The target is the ribosomal processing cysteine protease Prp from Bacillota.

Target sequence: MIKVQIKRNNKYITQIKIKGHAQFGEYGKDLVCAGVSAVATGICNTLAKKGFLEEKKCAIILKNGNIMIDVYENDEVMQVILETLVISLESFTEDYHQYIKITYEEE

Starting nanobody, numbered sequentially along the chain: QVQLVESGGGLVQVGGSLRLSCVVSGSDSRLVVMGWYRQAPGKRREMVADIFLFDNTEYAGSVKGRFTISRDNAKKTSYLQMNNVKPEDTGVYYCRLLQPGPYWGQGTQVTVSS

A model of the two together, with the target as the first chain:
Amino acid sequence: MIKVQIKRNNKYITQIKIKGHAQFGEYGKDLVCAGVSAVATGICNTLAKKGFLEEKKCAIILKNGNIMIDVYENDEVMQVILETLVISLESFTEDYHQYIKITYEEE
Amino acid sequence: QVQLVESGGGLVQVGGSLRLSCVVSGSDSRLVVMGWYRQAPGKRREMVADIFLFDNTEYAGSVKGRFTISRDNAKKTSYLQMNNVKPEDTGVYYCRLLQPGPYWGQGTQVTVSS
Repeated sequence: MIKVQIKRNNKYITQIKIKGHAQFGEYGKDLVCAGVSAVATGICNTLAKKGFLEEKKCAIILKNGNIMIDVYENDEVMQVILETLVISLESFTEDYHQYIKITYEEE
Repeated sequence: QVQLVESGGGLVQVGGSLRLSCVVSGSDSRLVVMGWYRQAPGKRREMVADIFLFDNTEYAGSVKGRFTISRDNAKKTSYLQMNNVKPEDTGVYYCRLLQPGPYWGQGTQVTVSS
């Protein structure tokens, strides 16, 4: 099961964690993992190419098959990019809730 | 502590090829965003190539089609393949690790001779 944790402070996103590296072999699980990986990769690369890593406004940490995006300094464009990731992941939960779960945390 | 060590620089003739390597030590996480930069005598350090997640790449216009950046996360190594080199490619080439990071290598000299 892929587990997503989304932290917000006063409506804006401060952290996204994506946990639970899928293994090959199980139908539906492989599909959700591939989709989550593709979306997460595209969003993380967009953050990097827009200069948010260079400006130290956010960081992207890949460890043990987990992705963590930390926000250090808010930016209006960055929030649109991060909300796009959240909306994309939420779309998977509608049809694949047994393979992906999203939790939300307010700070 | 994270260290970046470049190698493979040297003298190369115009139109020739050279391959640079950058070995990263001291990082427990995957190398997410890396790059190669260069500094010619009397000029500012400029981006040459960057590599992002899933090996997505970007190149400076002056090297596009001639240089290729790649990465091997198992070996914690970045490569810059330099083909069809020109005199303007002369300079000190620096490896950069932006995420995790930022960290810089000490540089390796590339000299293109006519």

Every structure here, like every gain, loss or unchanged outcome, is computed rather than measured.

Does N56H impair predicted binding of the starting nanobody, our first template?

Result: Yes, predicted binding is impaired. Binder Asn56, in CDR2, hydrogen-bonds to target Lys49, whereas the histidine mutant has no reliable modelled placement. The bulkier ring may fit poorly here, though the contacts do not establish a cause.

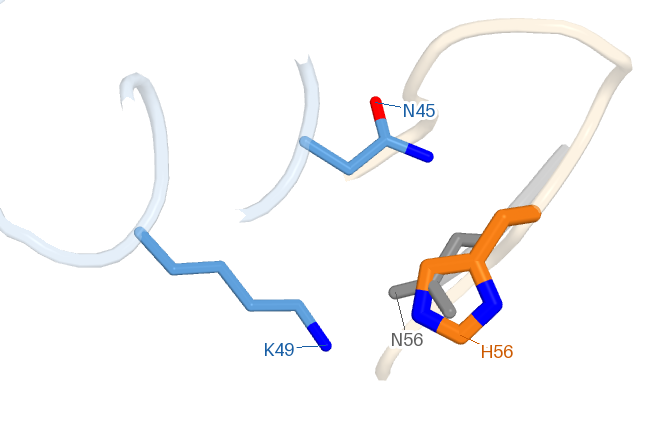
N56H near target Asn45 and Lys49, with the old side chain gray, the new one orange and target residues blue. These views use one predicted model apiece and draw its polar contacts as dashes; the text counts only contacts that most of the models share.

Is predicted binding lower or higher after F52N?

Result: Much lower. Binder Phe52, also in CDR2, rests against Asn45, Ala48 and Lys49 of a target helix. Asparagine probably lacks the broad nonpolar face to cover this patch, and no dependable complex emerges.

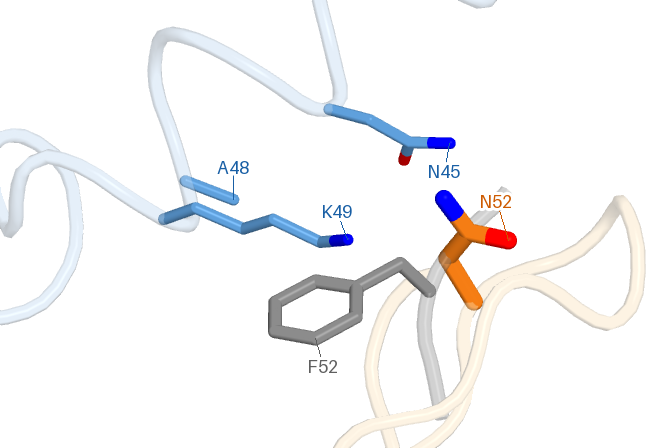
F52N laid onto the template's pose, with target Asn45, Ala48 and Lys49.

Which bin suits L53S: stronger binder, weaker binder or no change?

Result: A much weaker binder is predicted. Binder Leu53, in CDR2, nestles among target Thr41, Cys44, Asn45 and Leu62, and its backbone hydrogen-bonds to Asn45. Small, polar serine would likely leave this pocket unfilled, and the mutant's position is uncertain.

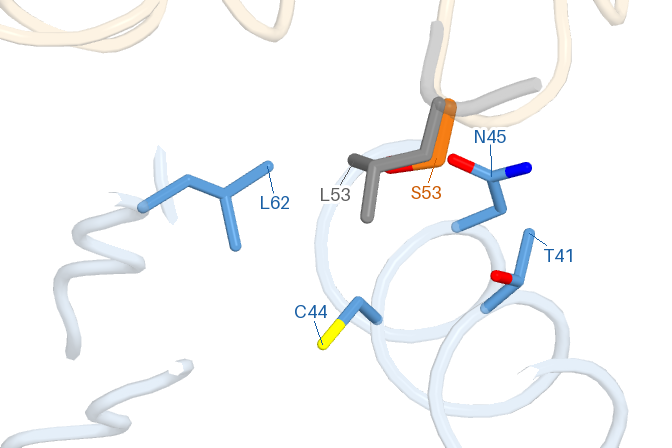
L53S laid onto the template's pose, with target Thr41, Cys44, Asn45 and Leu62.

If we introduce L53D, should we expect the binder to improve?

Result: No, expect a steep decline. The mutant cannot be docked with confidence. Aspartate branches like leucine, but burying its charge in the same pocket would probably cost hydration with no salt bridge in return.

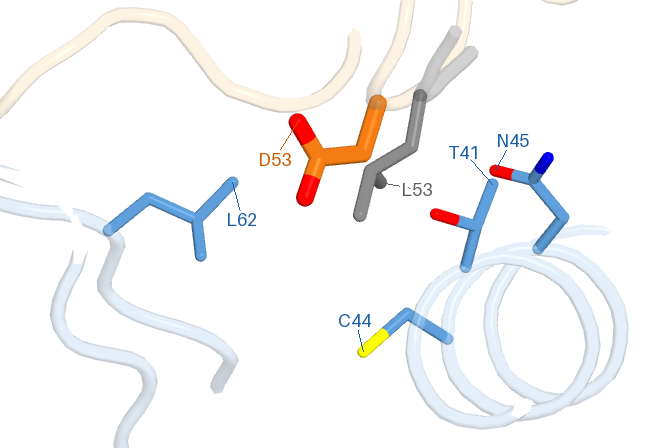
L53D with target Thr41, Cys44, Asn45 and Leu62.

Suppose the template acquires R30I: which way does predicted binding move?

Result: Upward, and this mutant becomes the template. In CDR1, binder Ile30 keeps both the backbone hydrogen bond and the packing that arginine had with target Leu62. A nonpolar side chain may suit that leucine better. Binder Asp28 gains contact with target Lys63, while binder Leu53 loses target Cys44 and binder Pro102 loses target Lys56.

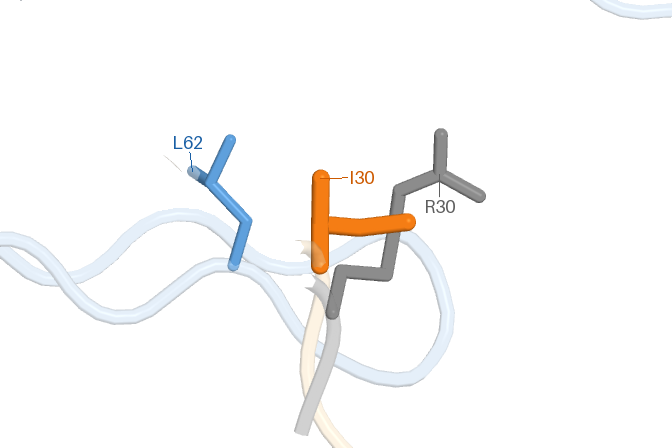
R30I beside target Leu62.

Does V33H impair predicted binding?

Result: Yes, severely. Binder Val33, in CDR1, only grazes target Ala48 and Leu53, yet histidine leaves the complex poorly defined. A larger, polar ring may crowd this nonpolar spot or disturb the nanobody's own loop.

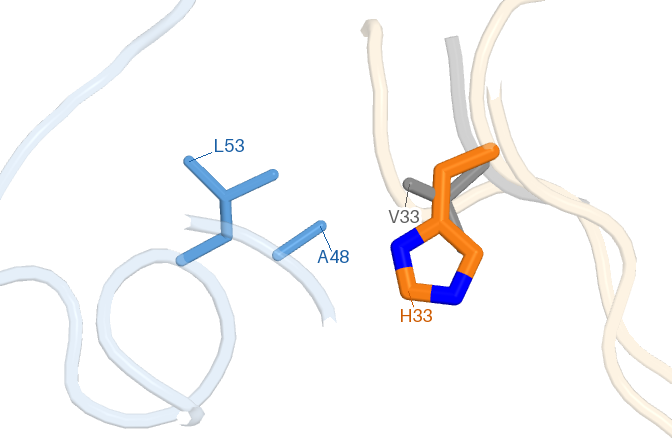
V33H laid onto the template's pose, with target Ala48 and Leu53.

Is predicted binding lower or higher after L53F/T57A?

Result: Much lower, with no trustworthy placement. In the template's CDR2, Leu53 fits against target Thr41 and Leu62, while Thr57 merely brushes target Lys49. Phenylalanine may be too bulky for the pocket, although this mutant alone cannot separate the substitutions.

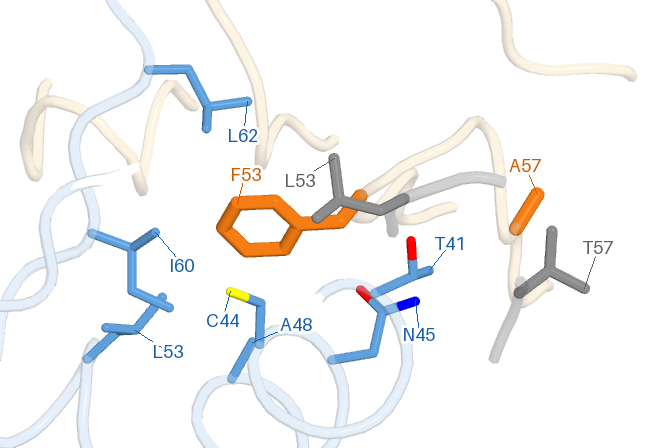
L53F/T57A with target residues including Thr41, Cys44, Asn45 and Leu62.

Where does I30V/L98D belong: stronger binder, weaker binder or no change?

Result: A much weaker binder is predicted, and its orientation is unresolved. Valine shortens binder residue 30 beside target Leu62. In CDR3, binder Leu98 lies against target Leu53 and Glu54, where aspartate would face both a nonpolar group and a like charge. That seems the harsher substitution, but neither is tested alone.

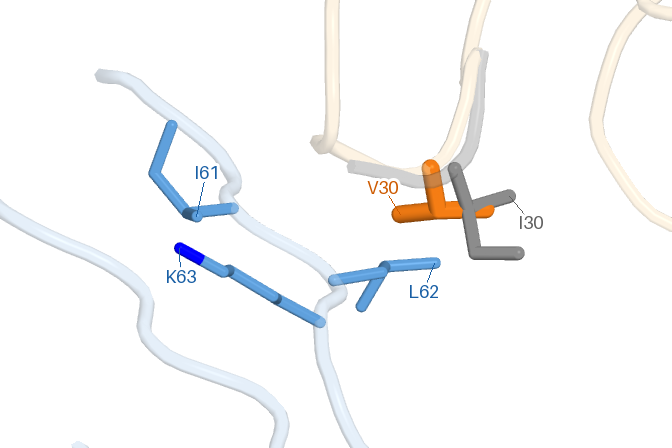
I30V laid onto the template's pose, with target Ile61, Leu62 and Lys63.

If we introduce L53V, should we expect an improvement?

Result: No, expect a decline. Binder Val53 retains the backbone hydrogen bond to target Asn45, but leans on Cys44 and Asn45 instead of Thr41 and Leu62. Binder Phe54 gains target Phe24 and Gly25, and binder Pro102 regains target Lys56. However, binder Asp28 loses its salt bridge to target Lys63, and binder Ile30 its backbone bond to target Leu62. The shorter side chain may shift the whole nanobody.

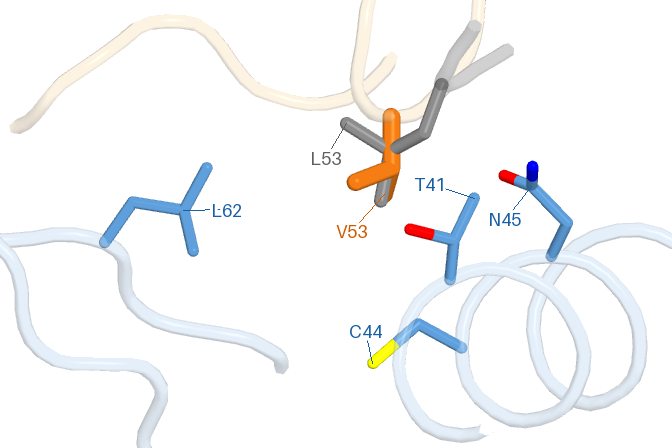
L53V with target Thr41, Cys44, Asn45 and Leu62.

Suppose the template acquires S29A/T57A: which way does predicted binding move?

Result: Probably nowhere, so the template stays. Binder Ser29, in CDR1, skims target Ile61, Leu62 and Lys63, and alanine still skims the last two. Binder Ala57 loses threonine's faint contact with target Lys49. Both hydroxyls appear dispensable in this template, which points to L53F as the likelier problem in L53F/T57A.

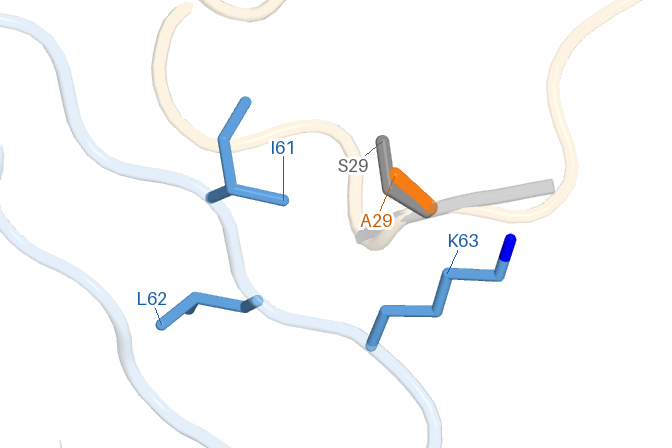
S29A near target Ile61, Leu62 and Lys63.

Does F52Q impair predicted binding?

Result: Yes, greatly, and no convincing complex forms in the model. Glutamine is longer than asparagine, but its flexible, polar side chain presumably still cannot replace the binder's flat ring against target Asn45, Ala48 and Lys49.

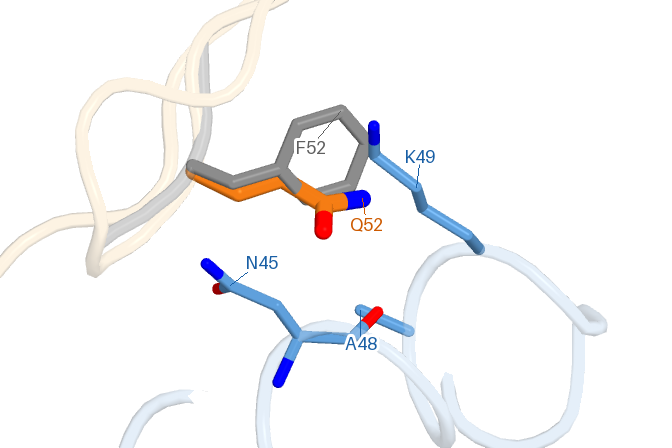
F52Q laid onto the template's pose, with target Asn45, Ala48 and Lys49.

Is predicted binding lower or higher after F52S?

Result: Much lower. Serine removes nearly all the surface that binder Phe52 presents to the target helix, and the placement again becomes unreliable. Three nonaromatic, polar replacements with the same outcome suggest that the ring matters.

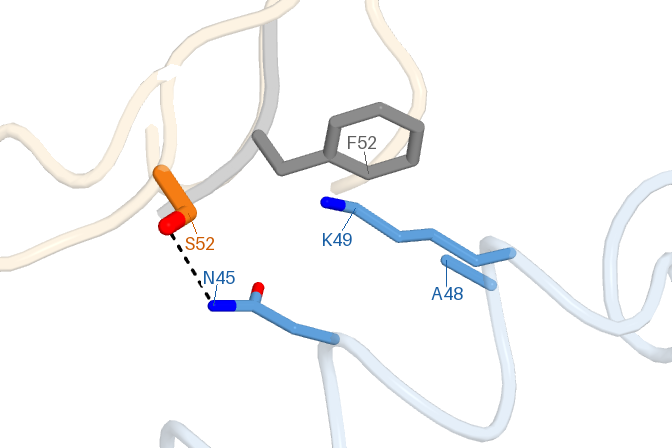
F52S with target Asn45, Ala48 and Lys49.

Which bin suits P100E: stronger binder, weaker binder or no change?

Result: A stronger binder is predicted, and it becomes the template. Binder Pro100, in CDR3, has no lasting target contact, and glutamate only lightly meets target Ala59, Ile61 and Tyr72. Neighbouring binder Gln99 gives up packing against target Leu53, Ala59 and Ile60, but gains a backbone-to-backbone hydrogen bond with Ile60. Binder Pro102 also recovers target Lys56. Removing proline's constraint may let the loop align with the target strand.

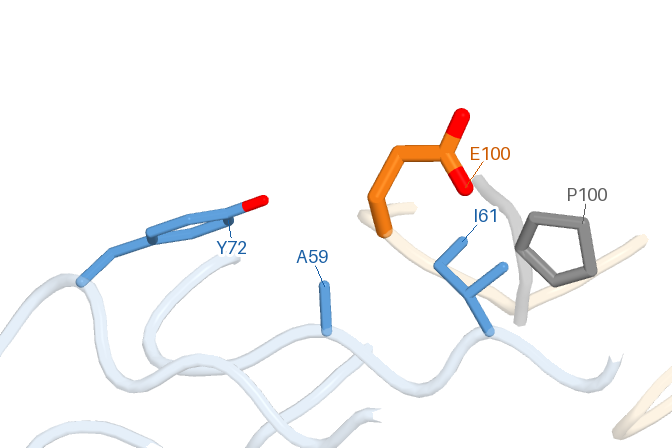
P100E with target Ala59, Ile61 and Tyr72, the old binder laid onto the new pose.

If we introduce S29A/L53R, should we expect an improvement?

Result: No, expect a large decline, with no credible docking. Binder Ser29 has only glancing contacts along the target strand, and alanine was tolerated there earlier. Arginine is therefore the likelier cause, since it brings a long, charged side chain to the pocket by target Thr41 and Leu62.

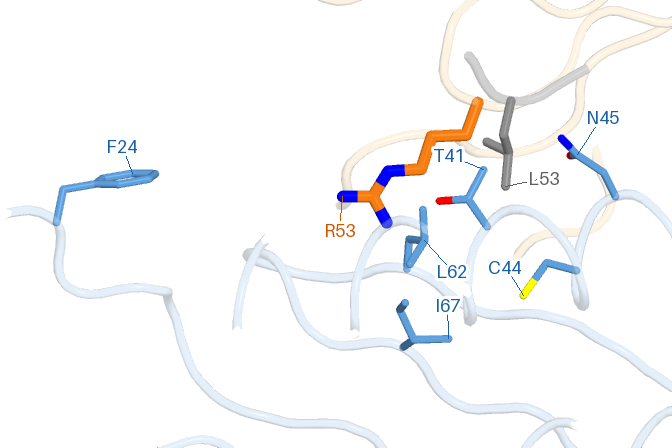
L53R with target residues including Thr41, Cys44, Asn45 and Leu62.

Suppose the template acquires L31P: which way does predicted binding move?

Result: Upward, giving a new template. Neither leucine nor proline at this CDR1 position holds a steady target contact, so the effect is probably indirect, with proline favoring a useful loop shape. Binder Ser29 gains a hydrogen bond to the backbone of target Leu62, and binder Val32 now meets target Leu53. Packing is lost between binder Ile30 and target Leu62, and between binder Glu58 and target Lys49.

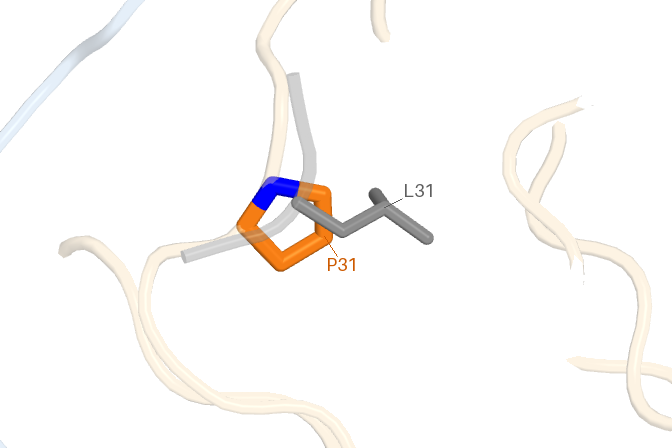
L31P, with no target residue close enough to draw.

Does F52Y impair predicted binding?

Result: No, predicted binding is left intact, and the template keeps phenylalanine. Binder Tyr52 covers the same target residues, Asn45, Ala48 and Lys49. The aromatic ring appears to be what counts, with the hydroxyl adding no evident benefit.

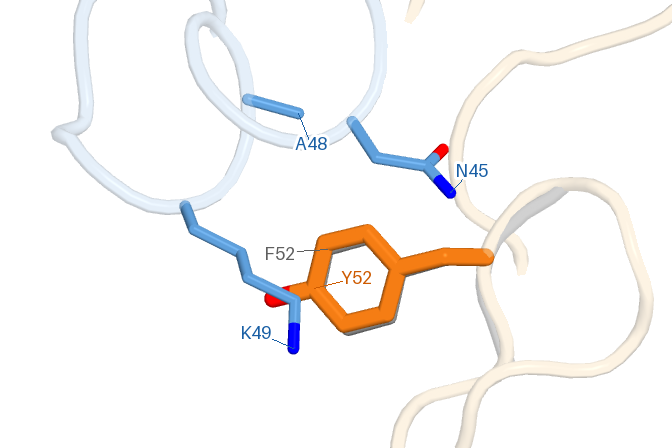
F52Y against target Asn45, Ala48 and Lys49.

Is predicted binding lower or higher after D28E?

Result: Neither; it is essentially the same, and the template stays. Binder Asp28, in CDR1, forms a salt bridge with target Lys63, whereas the longer glutamate only brushes target Leu62, Lys63 and Asn64. Binder Val32 also loses target Leu62. The salt bridge seems to contribute little, perhaps because water competes for it.

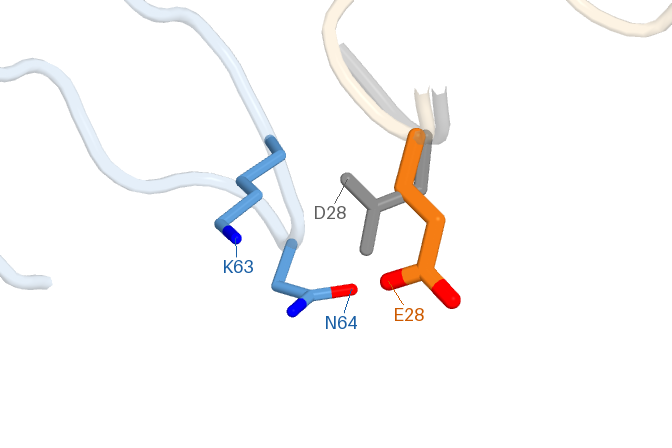
D28E near target Lys63 and Asn64.

Where does N56I/Q99G belong: stronger binder, weaker binder or no change?

Result: A stronger binder is predicted, and both substitutions enter the template. Binder Ile56 trades asparagine's hydrogen bond to target Lys49 for light contact with Asn45 and Lys49, so that bond is apparently not essential. Binder Gly99 keeps the backbone bond to target Ile60, and binder Glu100 adds another. Binder Ser29 settles against target Ile61, while binder Val32 loses target Leu62. Glycine's flexibility may help the backbones pair, but neither substitution can be credited alone.

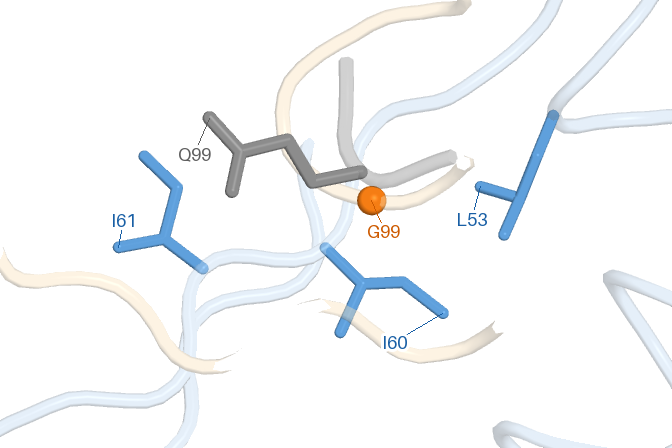
Q99G with target Leu53, Ile60 and Ile61.

If we introduce V32L, should we expect an improvement?

Result: No, expect a decline. Binder Val32, in CDR1, sits against target Cys44, Leu53 and Ile60, and leucine exchanges the Leu53 contact for Leu62. Binder Ser29 loses both target Ile61 and its hydrogen bond to target Leu62, and binder Phe54 loses target Ala38. The extra bulk may push neighbouring residues out of position.

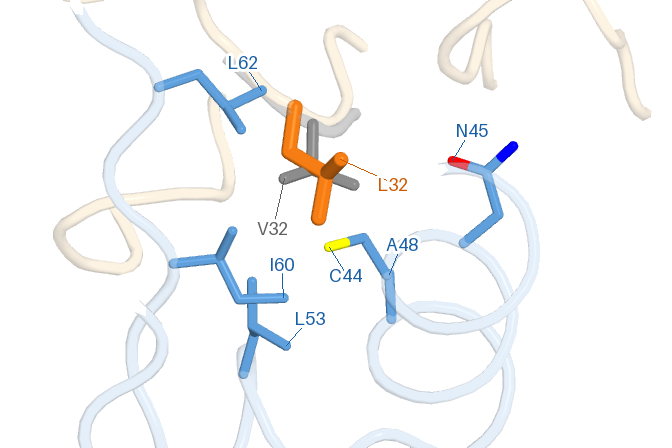
V32L with target residues including Cys44, Leu53, Ile60 and Leu62.

The best design carries R30I/L31P/N56I/Q99G/P100E. It is predicted to bind far better than the starting nanobody, with a confidently modelled interface.

Final sequence: QVQLVESGGGLVQVGGSLRLSCVVSGSDSIPVVMGWYRQAPGKRREMVADIFLFDITEYAGSVKGRFTISRDNAKKTSYLQMNNVKPEDTGVYYCRLLGEGPYWGQGTQVTVSS

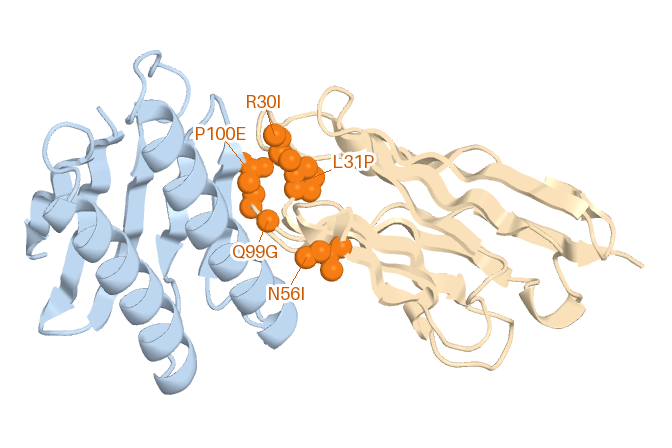
The final complex, with the target pale blue, the binder pale orange and side chains that differ from the start as orange spheres.

For this target, the predictions favor closely fitted nonpolar side chains against the helices. Binder position 52 needs an aromatic ring, phenylalanine or tyrosine, over target Asn45, Ala48 and Lys49. Position 53 prefers leucine, beside target Thr41 and Leu62, to every alternative tried. Valine is favored at binder positions 32 and 33, and Leu98 is probably best kept nonpolar. Binder Glu58 and Arg96 form salt bridges with target Lys49 and Glu54, though their importance is untested.

Along the target strand, the predictions favor loops that offer backbone hydrogen bonds. Binder Ile30 pairs with target Leu62, apparently helped by Pro31, and binder Gly99 and Glu100 pair with target Ile60. They argue against small or polar replacements for the ring at binder position 52, a change of size or polarity at 53, extra bulk at 32, histidine at 33 or 56, proline at 100 and, tentatively, a negative charge at 98.